Designing a minibinder against a DUF5405 protein

A tyrosine stands at the centre of this site, with hydrophobic neighbours around it and an arginine nearby. It belongs to the target, a DUF5405 domain-containing protein from Erwiniaceae. Every structure and outcome here is a computer's prediction, and none is a laboratory measurement.

Target sequence: MLSINETHDISVAKNGDYVLSRMVWRIAEGKRTRVTEVIAIYKSEVLLTRDLIGDCVGIADYKKEISDLDQLSDIYGRLLIGCQEIFSVLSPLREQRITEYKIRMRQEEKRAKASKGGAI

Starting binder, 91 residues: MLEKKLDAYQRIFRFILDLIDNLLDDDDDISDEDRKLLKEFAKIFKEKGMDEAAEFLESIVNGGSGGSDVSAPFEMVQQFAKELIKLLRQL

Predicted starting complex, target first:
């Protein structure tokens, strides 16, 4: 799980899909705790990047943190670099999990065929 | 106005990322309407002197010929993002 812009986490699921999460504060028993909520799951780095940047820019715009095109350009550039760095780290893990997932699915199909193949 | 340009930037950026994703999936069946729109954007970028953005958009329209040209999508997206800002400043 890797954080970007202190607002979002990117991780890899067991099947190799990318998971985009948002970090929010919750109040429980008078204490503030930081909780991660899953926003969406992606098979594509590009689609995750699209939605992550849109969400981050929307937050910055709502907070009035974008007052000219230079600030917009800086936000996009920083987020794109951050995404590239995160996916560089996560890519080997994703490849490993995709391989493990395919092996598991192949083995489950063999078991299912063996069971049904004995029933006529 | 800044709000209109911010909205336009975000809409164009999302649209281009969707098309890049279609390219990367080997199932890059881009509609005729999307091809026409991309050609119009590429023409605008070329007329404004933004040759790298125009060439990028043309490669999408032509199906990313060679495949190796899309091996670094984040670098291409970063360059497009910079060029798109330059375009909005002129408008």
């Amino acid at each position: 799980m890797l954080s970007i812009n202190e607002t979002h986490d990117i991780s890899v699921a067991k099947n190799g899909d990318y998971v985009l999460s948002r970090m929010v504060w919750r109040i429980a028993e008078g204490k503030r705790t930081r909780v991660t909520e899953v926003i969406a799951i992606y098979k594509s780095e590009v689609l995750l990047t699209r939605d992550l940047i849109g969400d981050c820019v929307g937050i910055a715009d709502y907070k009035k943190e974008i007052s000219d095109l230079d600030q917009l350009s800086d936000i996009y550039g920083r987020l794109l670099i951050g995404c590239q760095e995160i996916f560089s780290v996560l890519s080997p893990l994703r490849e490993q999990r995709i391989t493990e997932y395919k092996i598991r699915m192949r083995q489950e199909e063999k078991r299912a065929k063996a069971s049904k193949g004995g029933a006529i | 106005m800044l709000e209109k340009k911010l909205d336009a930037y975000q809409r164009i950026f999302r649209f281009i990322l969707d098309l890049i994703d279609n390219l990367l999936d080997d199932d890059d069946d881009i509609s005729d309407e999307d091809r026409k729109l991309l050609k119009e954007f590429a023409k605008i970028f070329k007329e404004k002197g933004m040759d790298e953005a125009a060439e990028f958009l043309e490669s999408i329209v032509n199906g990313g010929s060679g495949g190796s040209d899309v091996s670094a999508p984040f670098e291409m997206v970063q360059q497009f993002a910079k060029e798109l800002i330059k375009l909005l400043r002129q408008l």

The binder lays helices 1 and 4 across the mostly helical surface around that tyrosine, Tyr76. Each variant is made from the running best and compared with it, and its swaps carry forward only if it takes that place.

Variant 1. Binder Ala81, in helix 4 and without a lasting target contact, changes to Met. The Met81 variant is predicted to gain a great deal of affinity and becomes the running best. Met81 makes no lasting contact either, but binder Leu6, Tyr9 and Phe74 now reach target Leu69, Ser73 and Leu80, respectively. The longer side chain may help seat the helices, though its own contacts cannot explain the gain.

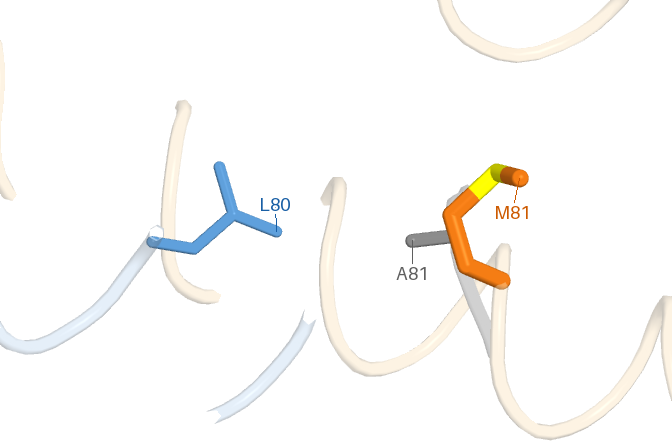
Ala81 to Met near target Leu80, with the old side chain gray, the new one orange and target residues blue, as in all the close-ups. Only one of the repeated predictions is pictured each time, with dashes for its possible hydrogen bonds; some don't hold up in repeat predictions, and the text doesn't count them.

Variant 2. The binder takes Asp21 to Leu, Val70 to Asn and Phe74 to Gln. Asp21, in helix 1, hydrogen-bonds to target Ser44 and touches Val46 and Leu47. In helix 4, Val70 meets target Glu45, and Phe74 spans Val46, Thr49, Leu80, Gln84 and Phe87. Predicted binding after these swaps is greatly reduced. The binder can no longer be placed reliably. Losing the hydrogen bond or making the greasy contacts polar could each be responsible.

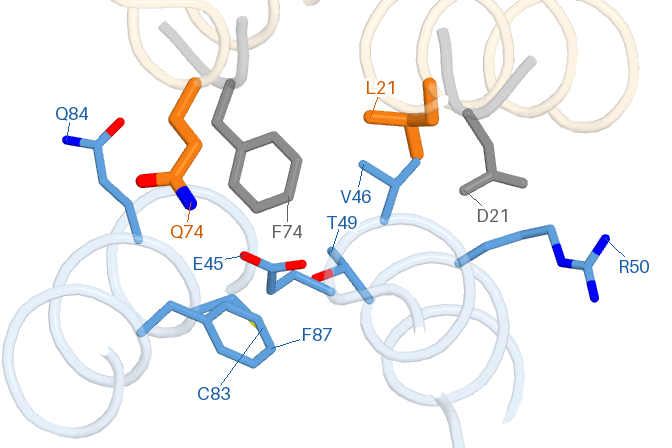
Phe74 to Gln and Asp21 to Leu, overlaid on the earlier pose, with target Val46, Thr49, Gln84 and Phe87.

Variant 3. Helix 1 is altered by Tyr9 to Trp, Gln10 to Leu and Leu17 to Glu. Tyr9 rests on target Leu72, Ser73 and Tyr76, Gln10 on Tyr76, and Leu17 on Val46, Thr49 and Arg50. The binder's modelled grip is thereby much loosened. No dependable pose emerges. Burying a charge beside target Val46 is a plausible cost, as is crowding by Trp, but the swaps cannot be separated.

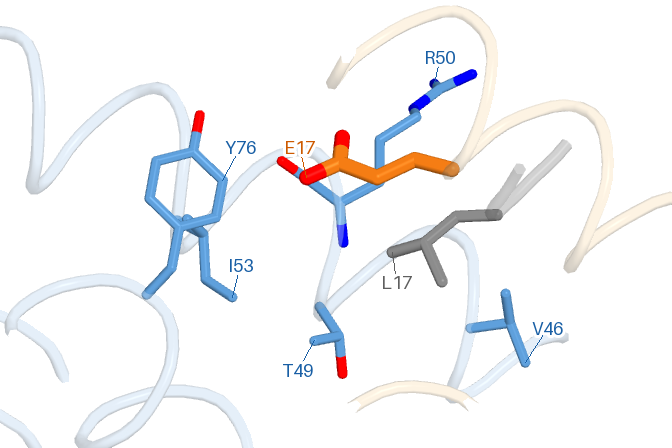
Leu17 to Glu, overlaid on the earlier pose, with target Val46, Thr49 and Arg50.

Variant 4. Binder Leu17, lying against target Val46, Thr49 and Arg50, changes to Ile. This variant is predicted to lose much of its affinity. Ile17 keeps Val46 and Arg50 but misses Thr49, and binder Leu6, Tyr9 and Ile20 also shed contacts. Ile is as hydrophobic as Leu but branches closer to the backbone, so shape probably matters here.

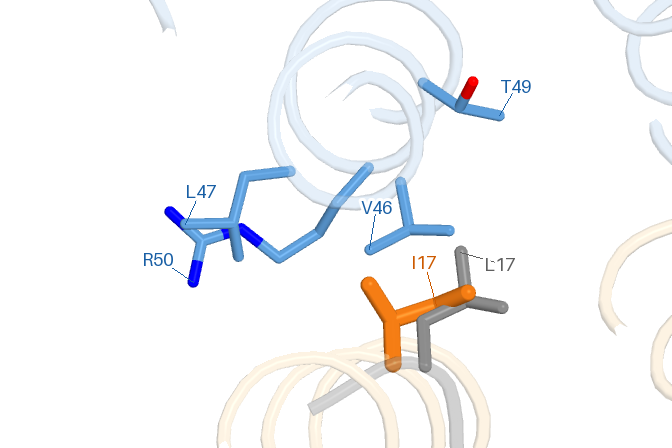
Leu17 to Ile beside target Val46, Thr49 and Arg50.

Variant 5. Helix 4 takes Val70 to Thr and Phe74 to Leu, at the positions touching target Glu45 and the patch around Phe87. Computed binding after the swaps is about unchanged, so the running best stays. Thr70 lets go of Glu45, while Leu74 keeps Thr49, Gln84 and Phe87 but loses Val46 and Leu80. Binder Gln78 picks up Leu80 and a hydrogen bond to Gln84, perhaps compensating. An aromatic ring at 74 seems dispensable.

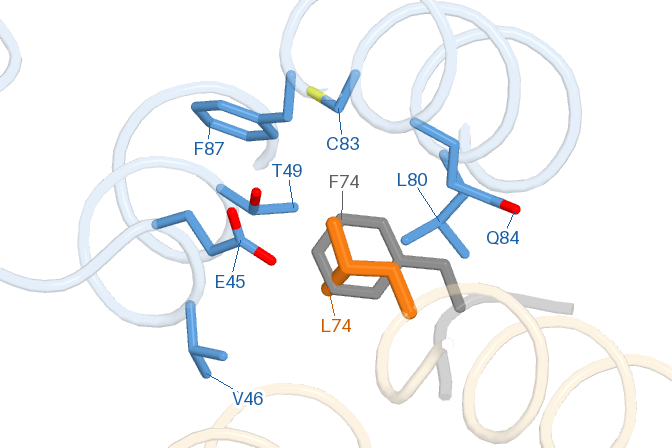
Phe74 to Leu among target Val46, Thr49, Leu80, Gln84 and Phe87.

Variant 6. Helix 1 is altered by Lys5 to Met, Leu17 to Ile and Ile20 to Leu. Lys5 leans on target Leu69, while Leu17 and Ile20 share Val46. The predicted grip is thereby loosened. Met5 only grazes Leu69, Leu20 leaves Val46, and Ile17 again misses Thr49. Ile17 is the likely culprit, given variant 4, though the contacts do not explain why the loss is milder here.

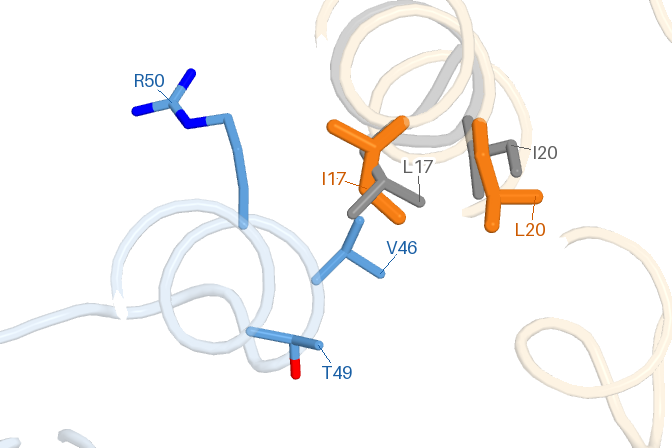
Leu17 to Ile and Ile20 to Leu beside target Val46, Thr49 and Arg50.

Variant 7. Binder Phe13, set in helix 1 against target Ile53, Tyr76 and Leu80, changes to Leu. The Leu13 variant suffers a large loss of predicted affinity. It retains only Tyr76, and binder Leu17, Ile20 and Phe74 lose contacts too. The ring probably fills a space that Leu cannot, steadying its neighbours as well.

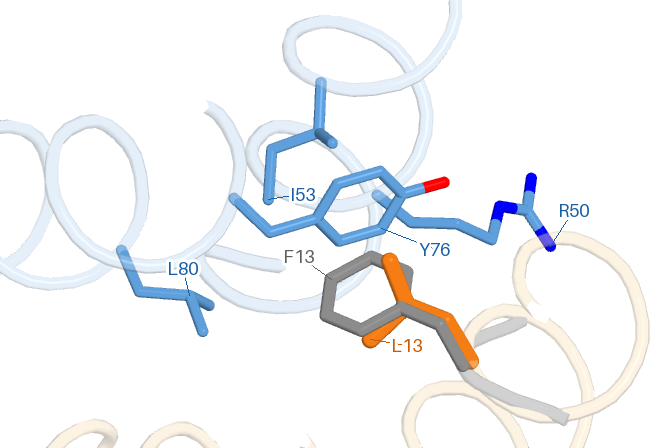
Phe13 to Leu with target Arg50, Ile53, Tyr76 and Leu80.

Variant 8. The binder takes Leu6 to Met and Gln78 to Arg. Leu6 nestles against target Ile66, Leu69 and Leu72, and Gln78 against Gly77 and Ile81. Predicted binding after the swaps is improved, and this becomes the running best. Met6 gives up Leu69, which binder Leu2 now touches, while Arg78 adds Leu80. Long, flexible side chains may suit these hydrophobic surfaces, but neither swap can be credited alone.

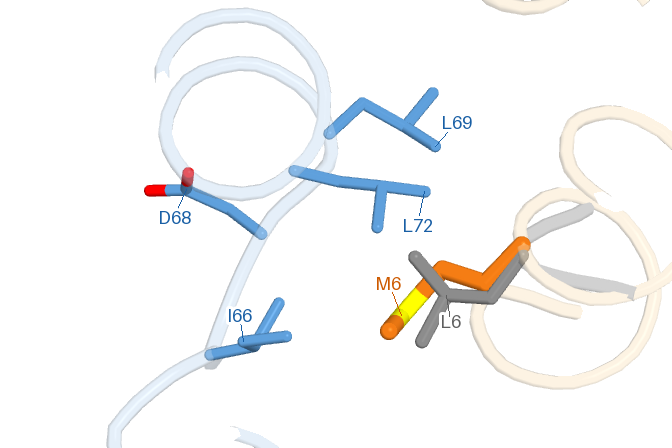
Leu6 to Met with target Ile66, Asp68, Leu69 and Leu72.

Variant 9. The binder is altered by Leu2 to Phe, Lys5 to Tyr and Val77 to Ile. Leu2 touches target Asp68 and Leu69, Lys5 touches Leu69, and Val77 just brushes Leu80. The modelled grip is kept much as it was. Phe2 spreads onto Ile66, Ser67 and Leu72, and Ile77 settles against Leu80, but Tyr5 hardly reaches Leu69. Binder Gln10 and Phe74 also lose contacts, so gains and losses may cancel.

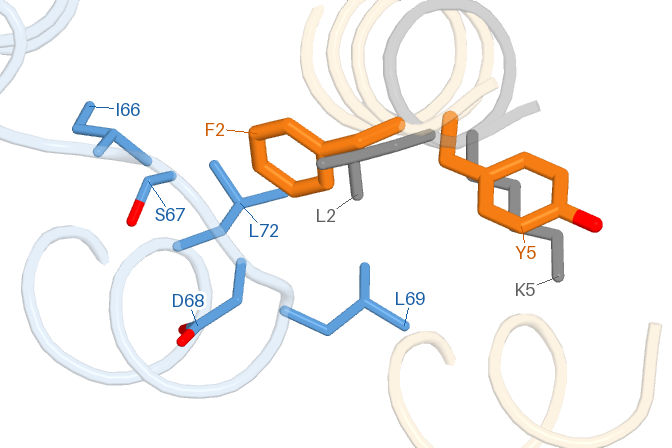
Leu2 to Phe and Lys5 to Tyr along target Ile66 to Leu69 and Leu72.

Variant 10. The binder takes Tyr9 to Leu, Asp26 to Lys in a loop, and Arg35 to Gln in helix 2. Only Tyr9 is in regular contact, with target Leu72 and Tyr76. The variant keeps its predicted affinity. Leu9 holds Leu72 but loses Tyr76, and the other new residues stay off the target. A smaller hydrophobic residue seems adequate at 9, at least in this combination.

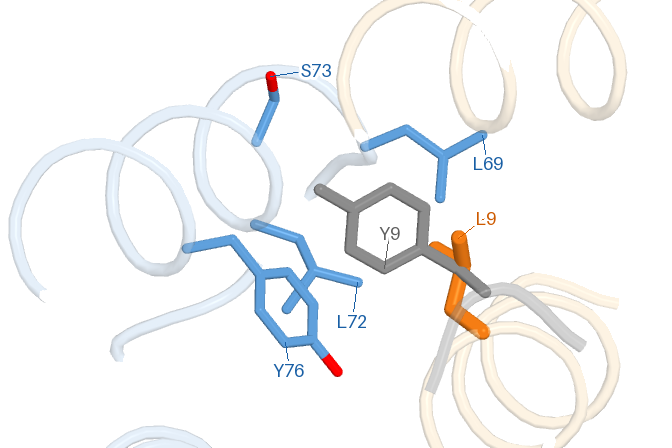
Tyr9 to Leu with target Leu69, Leu72, Ser73 and Tyr76.

Variant 11. The binder takes Asp18 to Gln, Glu75 to Gln and Arg78 to Ile. Asp18 forms a salt bridge with target Arg50, Glu75 skims Gln84, and Arg78 lies over Gly77, Leu80 and Ile81. Computed binding afterwards is essentially unchanged. Gln18 hydrogen-bonds to Arg50, Gln75 hydrogen-bonds to Gln84, and Ile78 keeps Leu80 and Ile81. Neutral residues can apparently stand in for these charges when swapped together.

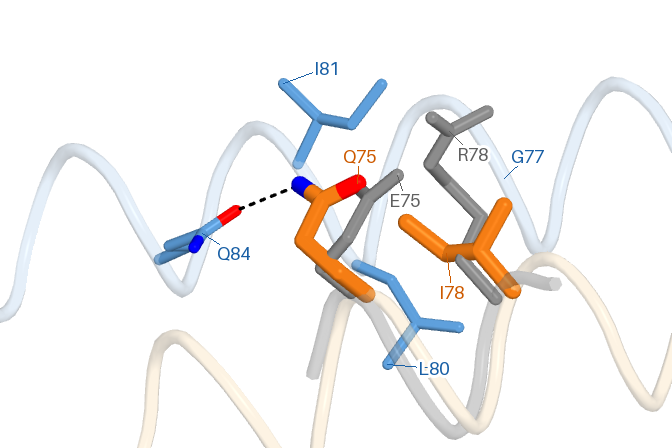
Arg78 to Ile and Glu75 to Gln with target Gly77, Leu80, Ile81 and Gln84.

Variant 12. The binder is altered by Glu3 to Arg in helix 1 and Ser71 to Asn in helix 4, where neither old residue holds the target. Its predicted grip stays about as it was. Arg3 forms a salt bridge with target Asp61, and Asn71 hydrogen-bonds with Gln84 and Ser88. Such bonds at the rim may do little more than replace bonds to water.

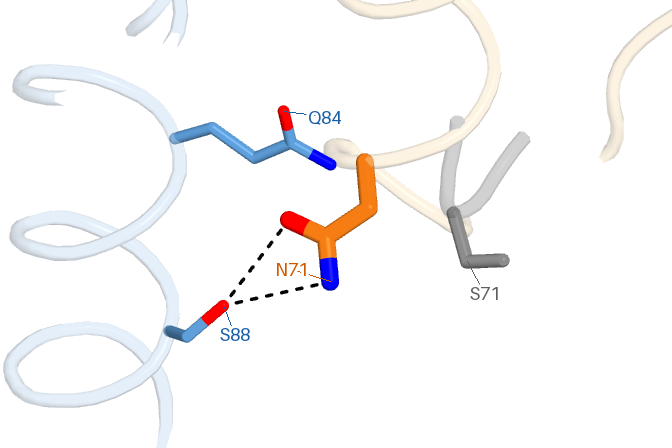
Ser71 to Asn beside target Gln84 and Ser88.

Variant 13. Binder Arg14 changes to Asn. The arginine, in helix 1, pairs with target Asp51 but also presses against the like-charged Arg50. The Asn14 variant is expected to keep its affinity. Asn14 still touches Arg50, without the salt bridge. Removing an attraction and a repulsion together plausibly evens out.

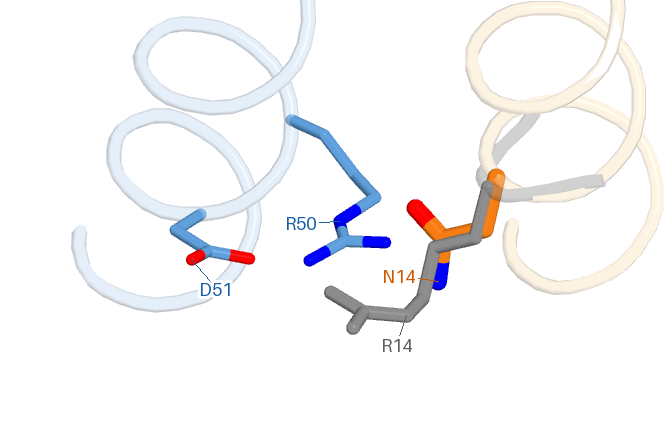
Arg14 to Asn with target Arg50 and Asp51.

Variant 14. Binder Arg78, across target Gly77, Leu80 and Ile81, changes to Lys. Predicted binding after the swap is about the same. Lys78 keeps Gly77 and Ile81 but not Leu80. With Ile also tolerated in variant 11, this position probably needs a stretch of hydrocarbon more than any particular tip.

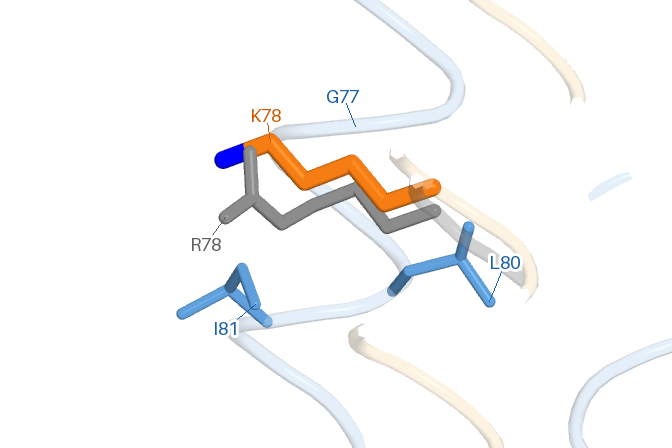
Arg78 to Lys over target Gly77, Leu80 and Ile81.

Variant 15. The binder is altered by Asp25 to Asn in helix 1, and Ser71 to Asn and Phe74 to Leu in helix 4. Asp25 and Ser71 make no lasting contact, while Phe74 reaches target Glu45, Val46, Thr49, Cys83, Gln84 and Phe87. The modelled grip is thereby tightened, giving a new running best. Asn25 stays clear, and Leu74 keeps just Gln84 and Phe87. Asn71 hydrogen-bonds to Ser88 and the backbone of Gln84, and binder Glu75 also bonds to Gln84. Asn71 and Leu74 each appeared earlier without a gain, so they may work together, or Asn25 may help indirectly.

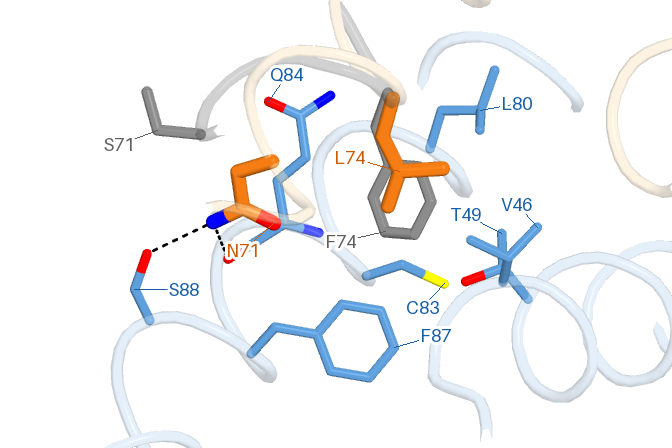
Phe74 to Leu and Ser71 to Asn near target Gln84, Phe87 and Ser88.

Variant 16. The binder takes Lys5 to Phe, Leu17 to Arg and Ile85 to Val. Lys5 touches target Leu69, Leu17 sits on Val46, Thr49 and Arg50, and Ile85, in helix 4, meets Leu69 and Ser73. The variant is predicted to lose affinity sharply. Its position on the target becomes uncertain. Arg17 would put a bulky positive group beside target Arg50 in a spot that suits Leu, although the other swaps may contribute.

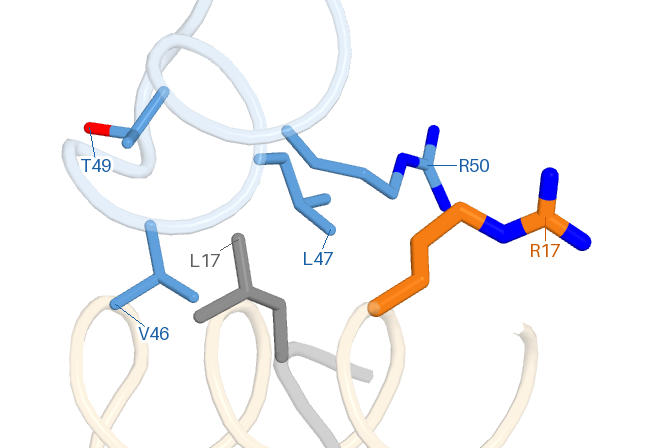
Leu17 to Arg, overlaid on the earlier pose, with target Val46, Leu47, Thr49 and Arg50.

The best design overall is variant 15, carrying Leu6 to Met, Asp25 to Asn, Ser71 to Asn, Phe74 to Leu, Gln78 to Arg and Ala81 to Met. Its interface is modelled with confidence, and it is predicted to bind far better than the start.

Final sequence: MLEKKMDAYQRIFRFILDLIDNLLNDDDDISDEDRKLLKEFAKIFKEKGMDEAAEFLESIVNGGSGGSDVNAPLEMVRQFMKELIKLLRQL

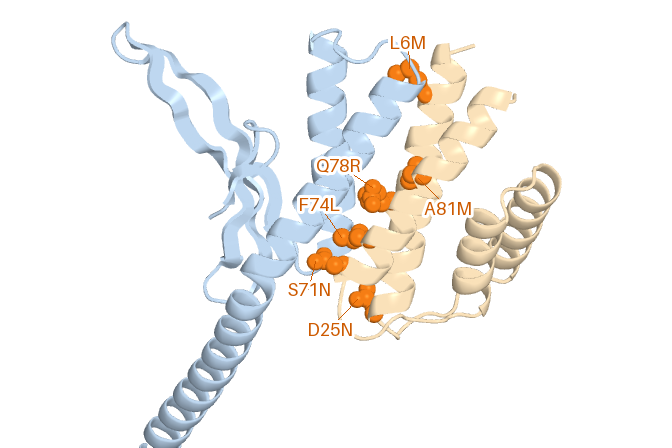
The final complex, with the target pale blue, the binder pale orange and side chains that differ from the start as orange spheres.

For this target, the predictions favor a closely fitted hydrophobic centre: binder Phe13 against target Ile53, Tyr76 and Leu80, and Leu17 against Val46, Thr49 and Arg50. Met is preferred to Ala at binder position 81, apparently as indirect support. Around that centre, they favor hydrophobic residues at binder 6 and 9 facing target Leu72, Leu or Phe at 74 facing Phe87, and Arg, Lys or Ile at 78 over Ile81. The best design also pairs binder Asn71 and Glu75 with target Gln84, and retains Asp21's bond to Ser44, though none of these is tested alone. Charges at binder 14 and 18 look negotiable, and extra rim contacts do not guarantee a gain. The predictions argue against shrinking Phe13 and against replacing Leu17, even with Ile. Charges at 17 and polar residues at 74 are also suspect, since they appear only in combinations that lose a reliable pose.